# Redesigning an antibody Fv against a Rieske domain-containing protein

This site posed two chemical problems at once. One part was rich in arginine and lysine, whose long, charged side chains are costly to take out of water without a polar partner. The other offered exposed loop backbone alongside leucine, histidine and tryptophan, calling for both hydrogen bonds and a close nonpolar fit.

The target was a Rieske domain-containing protein from Actinomycetota. All structures and binding effects here were computed rather than measured, so read them as predictions.

Target sequence: MIEVGSLDDFPPRTVTVVPAAGVEVGIVRWDGDDVYALRNVCPHALGPVCAGRLGPKIVAPRGDPMGLDVDESCPVIACAWHGWEFDVRTGQAVWPDGRMRVKTYPARVVRGRVVVALDRTDVDPGPAVEP

Starting Fv: VH: EVQLQESGPSLVKPSQTLSLTCSVTGDSISGNAWSWIRKFPGNKLEYMGYIFDPRYIFYHPSLKSRISITRDTSKNQYYLQLNSVTTEDTATYYCARGNLDYWGQGTSVTVSS VL: DIVLTQSPATLSVTPGDSVSLSCRASQSVEFDLHWYQQKSHESPRLLIKYADSLESGIPSRFSGSGSGTDFTLSINSVETEDFGMYFCQQDDDLPITFGGGTKLEIK

Numbering runs sequentially along each chain, not by an antibody scheme. In the starting model, the heavy chain gathered around target H44 through P48 and W81, while the light chain faced target R39, R99, M100, R101 and K103. Each step was made on the best design so far, called the working design.

## Step 1: light-chain E30G

Light-chain E30, in CDR-L1, formed a salt bridge with target R101. Adding E30G to the binder was predicted to make binding far weaker, and it was dropped.

The variant could not be placed reliably on the target. Glycine left nothing to reach the arginine and may also have loosened the loop.

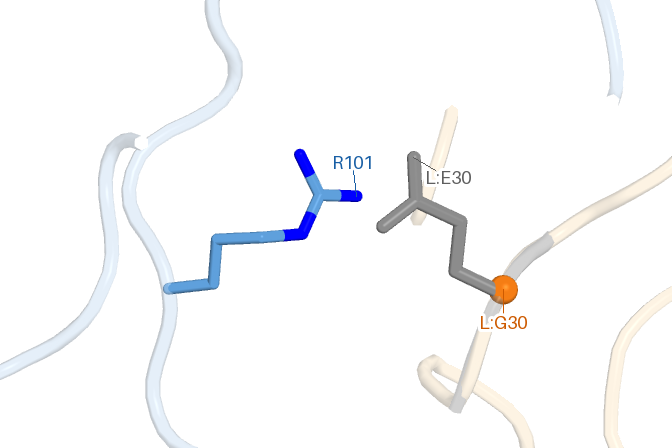
Light-chain E30G laid onto the earlier pose near target R101, with the old side chain gray, the new one orange and target residues blue. The close-ups each come from a single predicted structure, whose polar contacts are dashed; the discussion ignores those that don't recur across predictions.

## Step 2: heavy-chain G31M, N32W and N99P

In CDR-H1, G31 grazed target A45, W81 and H82, and N32 rested against A45. In CDR-H3, N99 hydrogen-bonded to the backbone of target H44. The triple variant was a better predicted binder and became the working design.

The pose shifted. Heavy-chain M31 lay against target W81 and H82, and heavy-chain W32 covered target H44, A45 and H82, while the proline only brushed H44. The added packing plausibly outweighed the lost hydrogen bond, though this step isolated no single replacement.

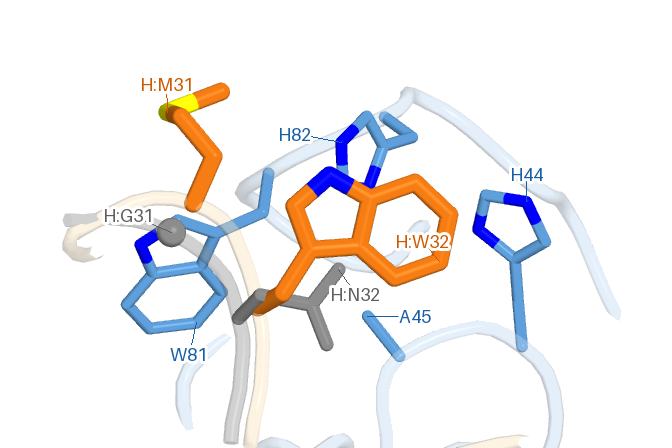
Heavy-chain N32W and G31M with target H44, A45, W81 and H82.

## Step 3: heavy-chain G98F

Heavy-chain G98, in CDR-H3, made only glancing contact with target L46. With G98F in place, predicted binding went down sharply, so glycine stayed.

No dependable pose emerged. The ring may have lacked room, or the loop may have needed backbone angles that glycine adopts most easily.

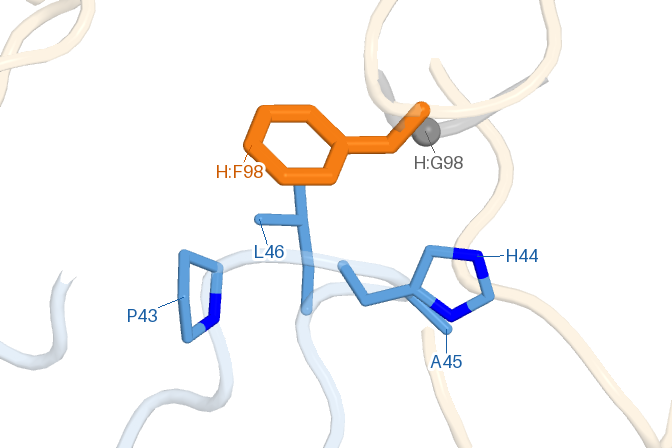
Heavy-chain G98F laid onto the earlier pose, with target P43, H44, A45 and L46.

## Step 4: heavy-chain G98M

The same glycine beside target L46 became methionine, which is more flexible than phenylalanine. Carrying G98M, the modeled complex appeared far less stable, and the working design was retained.

Again the binding geometry was unresolved. Flexibility apparently could not make up for putting a large side chain here.

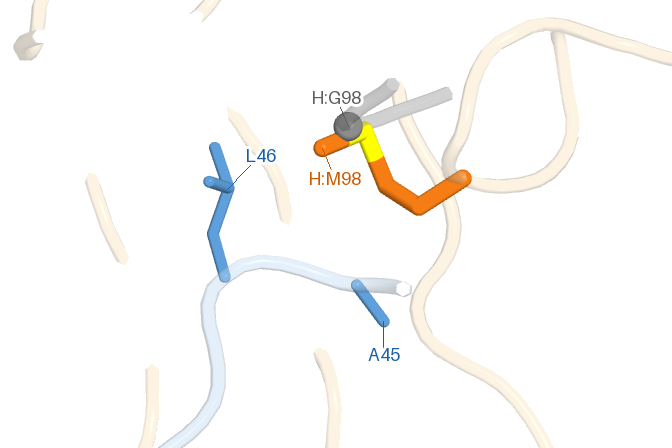
Heavy-chain G98M with target A45 and L46.

## Step 5: heavy-chain Y56F and G98P, light-chain D52G

Heavy-chain Y56 (CDR-H2) leaned on target P48, heavy-chain G98 skimmed target L46, and light-chain D52 (CDR-L2) formed a salt bridge with target R99. The expected effect of the replacements was much weaker binding, and none was kept.

The model gave no trustworthy placement. Losing heavy-chain G98 was a suspect, given the preceding steps, but removing the salt bridge or the tyrosine hydroxyl could have contributed.

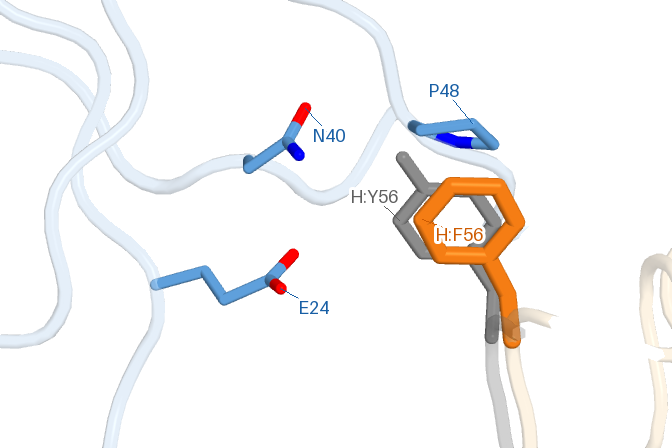
Heavy-chain Y56F with target E24, N40 and P48.

## Step 6: heavy-chain F52W, light-chain F31Q and Y50G

Heavy-chain F52 (CDR-H2) lay across target G47, P48 and W81. Light-chain F31 (CDR-L1) and Y50 (CDR-L2) both contacted target R99, with the tyrosine also reaching target M100. Evaluated together, the replacements gave a far looser predicted binder and were discarded.

With no reliable pose, the cause stayed open. Stripping the rings from around target R99 could have cost packing, and tryptophan could have crowded the heavy-chain side.

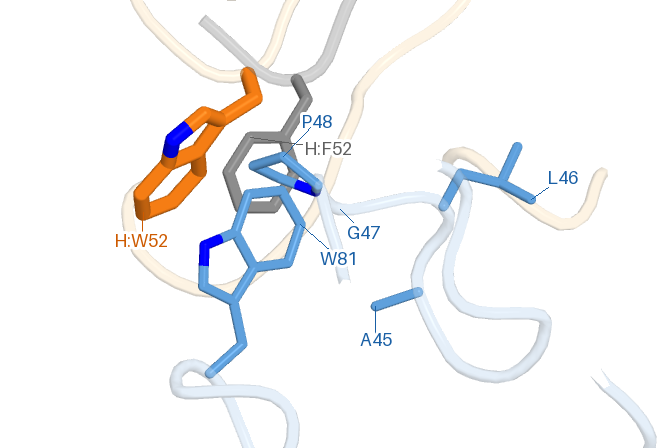
Heavy-chain F52W with target A45, L46, G47, P48 and W81.

## Step 7: light-chain E30S, F31W and D93S

Light-chain E30 and D93 (CDR-L3) formed salt bridges with target R101 and R39, respectively, and light-chain F31 sat against target R99. Adding these replacements was predicted to weaken binding greatly, so the working design stood.

No convincing arrangement was found. The serines were perhaps too short to engage the arginines, although their effect could not be separated from that of the larger ring.

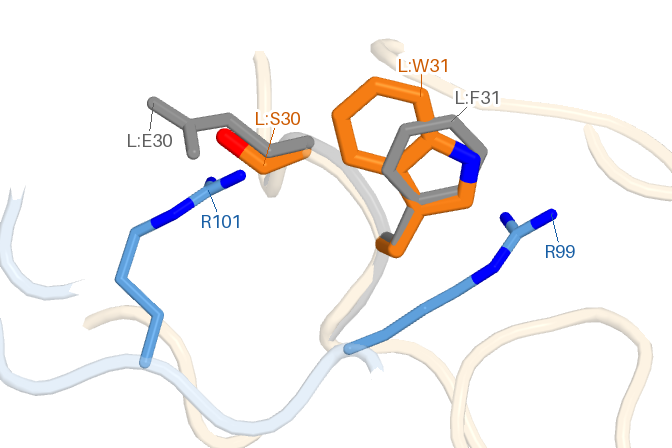
Light-chain F31W and E30S laid onto the earlier pose, with target R99 and R101.

## Step 8: heavy-chain F52S

Serine replaced the heavy-chain ring that covered target G47, P48 and W81. The F52S variant was a better binder in the prediction and became the working design.

The pose moved, and serine kept only the contact with target W81. The contacts alone did not explain the gain, but a smaller residue may have let the target loop settle more comfortably.

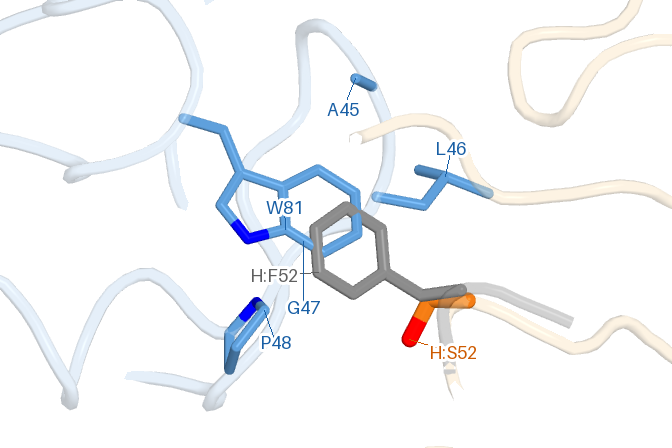
Heavy-chain F52S with target A45, L46, G47, P48 and W81.

## Step 9: heavy-chain W32N, S52F and P99A

Heavy-chain W32 covered target H44, A45 and H82, heavy-chain S52 met target W81, and heavy-chain P99 brushed target P43, H44 and L46. When the first two reverted and the proline became alanine, predicted binding went down. The variant was set aside.

Asparagine reached only target A45, phenylalanine regained its starting contacts, and alanine behaved much like proline. Heavy-chain M31 gained a backbone hydrogen bond to target H82, apparently too little to offset losing the tryptophan and restoring the phenylalanine.

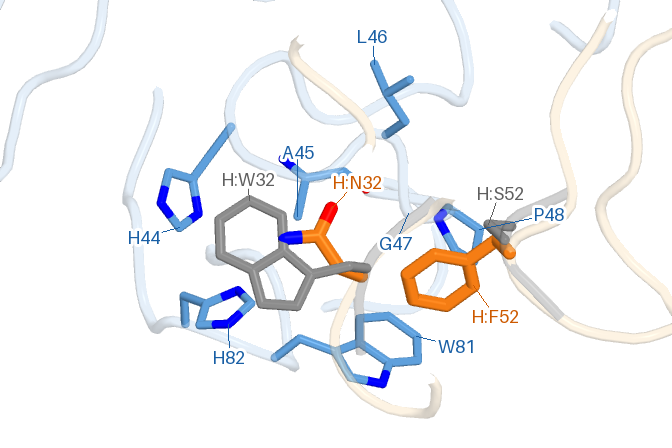
Heavy-chain S52F and W32N with target H44 through P48, W81 and H82.

## Step 10: light-chain D93Q

In the working design, light-chain D93 now only grazed target R39 and D119. Carrying D93Q, the modeled complex appeared about as stable as before, and aspartate stayed.

Glutamine settled against target D119 in a shifted pose. Exchanging one marginal interaction for another probably mattered little, suggesting that this charge was dispensable.

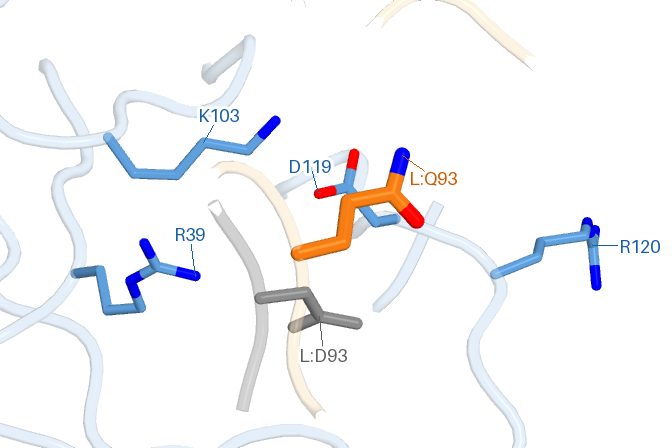
Light-chain D93Q with target R39, K103, D119 and R120.

## Step 11: heavy-chain Y50I and G98S, light-chain F31Y

Heavy-chain Y50 (CDR-H2) pressed against target L46, which heavy-chain G98 touched lightly, and light-chain F31 lay on target R99. The expected effect of replacing all three was far weaker binding, so nothing was carried forward.

In the altered pose, isoleucine still met target L46, serine grazed target H44, and the new tyrosine had no steady partner. Heavy-chain S52 gained a hydrogen bond to the target A45 backbone, and heavy-chain Y56 reached target L46 and W81. However, heavy-chain M31 lost target W81, and heavy-chain W32 lost target A45 and H82. Disrupted packing in both chains plausibly drove the decline.

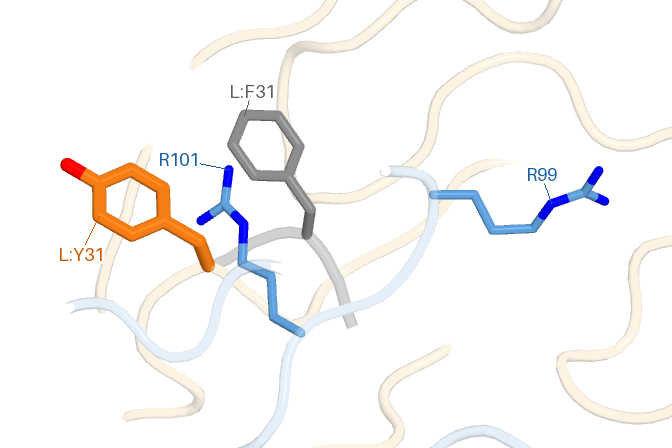
Light-chain F31Y with target R99 and R101.

## Step 12: heavy-chain W32H, light-chain E30D and D92L

Heavy-chain W32 covered target H44, A45 and H82, and light-chain E30 paired with target R101. Light-chain D92 (CDR-L3) made a backbone hydrogen bond to target R39 and a salt bridge with target K103, but sat near the like charge of target D119. Taken together, the replacements gave a much looser predicted binder and were rejected.

The complex could not be modeled with confidence. A smaller ring, a shorter acid and a nonpolar residue facing lysine were all possible causes.

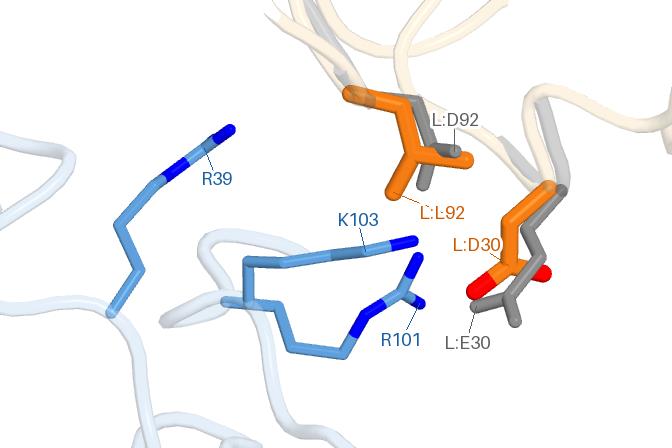
Light-chain D92L and E30D laid onto the earlier pose, with target R39, R101 and K103.

## Step 13: heavy-chain M31S, A33G and P99N

Heavy-chain M31 contacted target W81 and H82. Heavy-chain A33 (CDR-H1) shared a backbone-to-backbone hydrogen bond with target A45 and touched L46, while heavy-chain P99 skimmed target P43, H44 and L46. Adding these replacements was predicted to make little difference, and the working design remained.

The pose shifted, and the new glycine kept the bond to target A45. Heavy-chain S31 made a backbone hydrogen bond to target H82, while heavy-chain N99 and S52 bonded to the backbones of target H44 and L46, respectively. These polar gains may have balanced the lost packing.

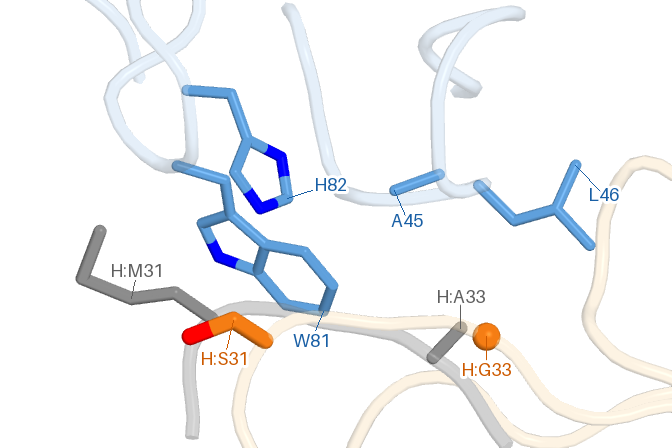
Heavy-chain M31S and A33G with target A45, L46, W81 and H82.

## Step 14: light-chain E30Q

Light-chain E30, the salt-bridge partner of target R101, became a neutral amide of similar length. The E30Q variant was predicted to bind about as well as the working design and was not adopted.

After a shift in pose, glutamine lay against the arginine and hydrogen-bonded to it. Set beside E30G, this suggested that reach and polar contact mattered more than charge.

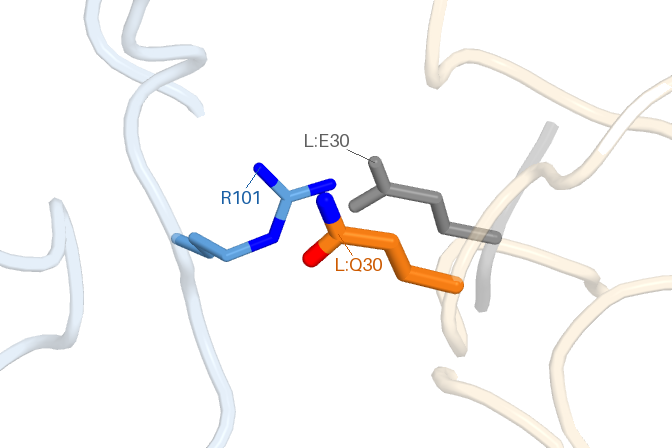
Light-chain E30Q with target R101.

## Step 15: heavy-chain M31G

Heavy-chain M31, resting on target W81 and H82, reverted to glycine. With M31G alone, predicted binding went down, so methionine was kept.

Glycine made only faint contact with target A45, W81 and H82. This isolated a contribution from the methionine, probably its packing against the target's rings.

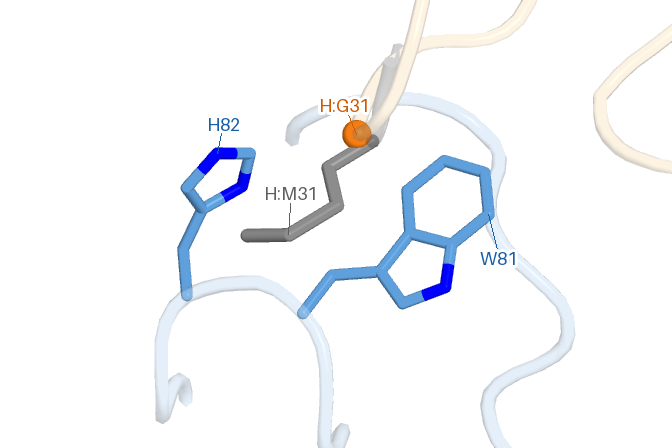
Heavy-chain M31G with target W81 and H82.

## Step 16: heavy-chain A33G

Heavy-chain A33, bonded through its backbone to target A45 and touching L46, lost its methyl group. Carrying A33G, the modeled complex appeared more stable, and this became the working design.

Glycine kept the backbone bond but gave up target L46, and heavy-chain M31 lost target H82. Meanwhile, heavy-chain S52 gained a hydrogen bond to the target L46 backbone, as in step 13. Removing the methyl may have permitted that bond, a benefit perhaps masked earlier by the accompanying replacements.

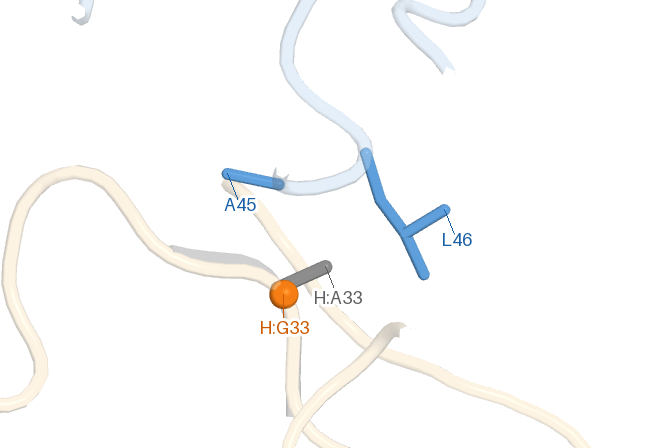
Heavy-chain A33G with target A45 and L46.

## The resulting design: heavy-chain G31M, N32W, A33G, F52S and N99P

The best design came from step 16 and kept the original light chain. It was predicted to bind far better than the start, although its interface was modeled with only moderate confidence.

Final Fv: VH: EVQLQESGPSLVKPSQTLSLTCSVTGDSISMWGWSWIRKFPGNKLEYMGYISDPRYIFYHPSLKSRISITRDTSKNQYYLQLNSVTTEDTATYYCARGPLDYWGQGTSVTVSS VL: DIVLTQSPATLSVTPGDSVSLSCRASQSVEFDLHWYQQKSHESPRLLIKYADSLESGIPSRFSGSGSGTDFTLSINSVETEDFGMYFCQQDDDLPITFGGGTKLEIK

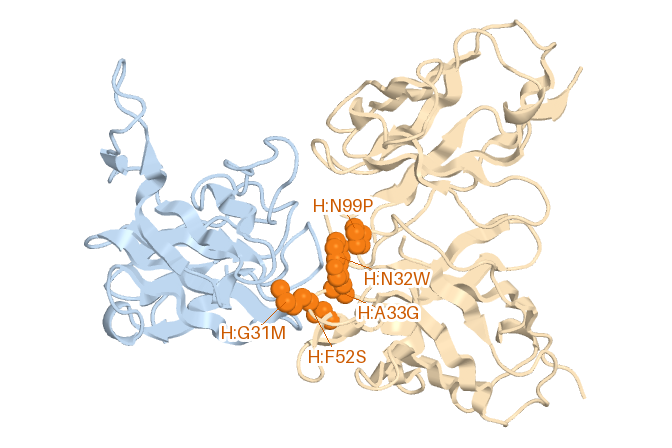
The whole final complex, with the target pale blue, the binder pale orange and side chains that differ from the start as orange spheres.

## What the predictions favored

On the heavy chain, the predictions favored large packing residues beside small ones. Heavy-chain M31 met target W81, W32 covered target H44, A45 and H82, and Y50 rested on target L46. Small residues at heavy-chain 33 and 52, glycine and serine, each helped in separate steps and hydrogen-bonded to the target backbone. Heavy-chain W32 and P99 were never tested alone, so their individual value remained less certain.

On the light chain, the favored design met the basic patch with acids: E30 and D32 for target R101, D52 for target R99, and D92 for target R101, K103 and R120. The rings of light-chain F31 and Y50 lay against target R99. Glutamine was tolerated at light-chain 30 or 93, so not every charge appeared essential.

The clearest things to avoid were removing the side chain at light-chain 30 or heavy-chain 31, restoring a ring at heavy-chain 52, and adding bulk at heavy-chain G98. Every variant lacking that glycine was predicted to bind far worse. So were those altering light-chain F31, Y50, D52 or D92, though these positions were only ever changed in combinations.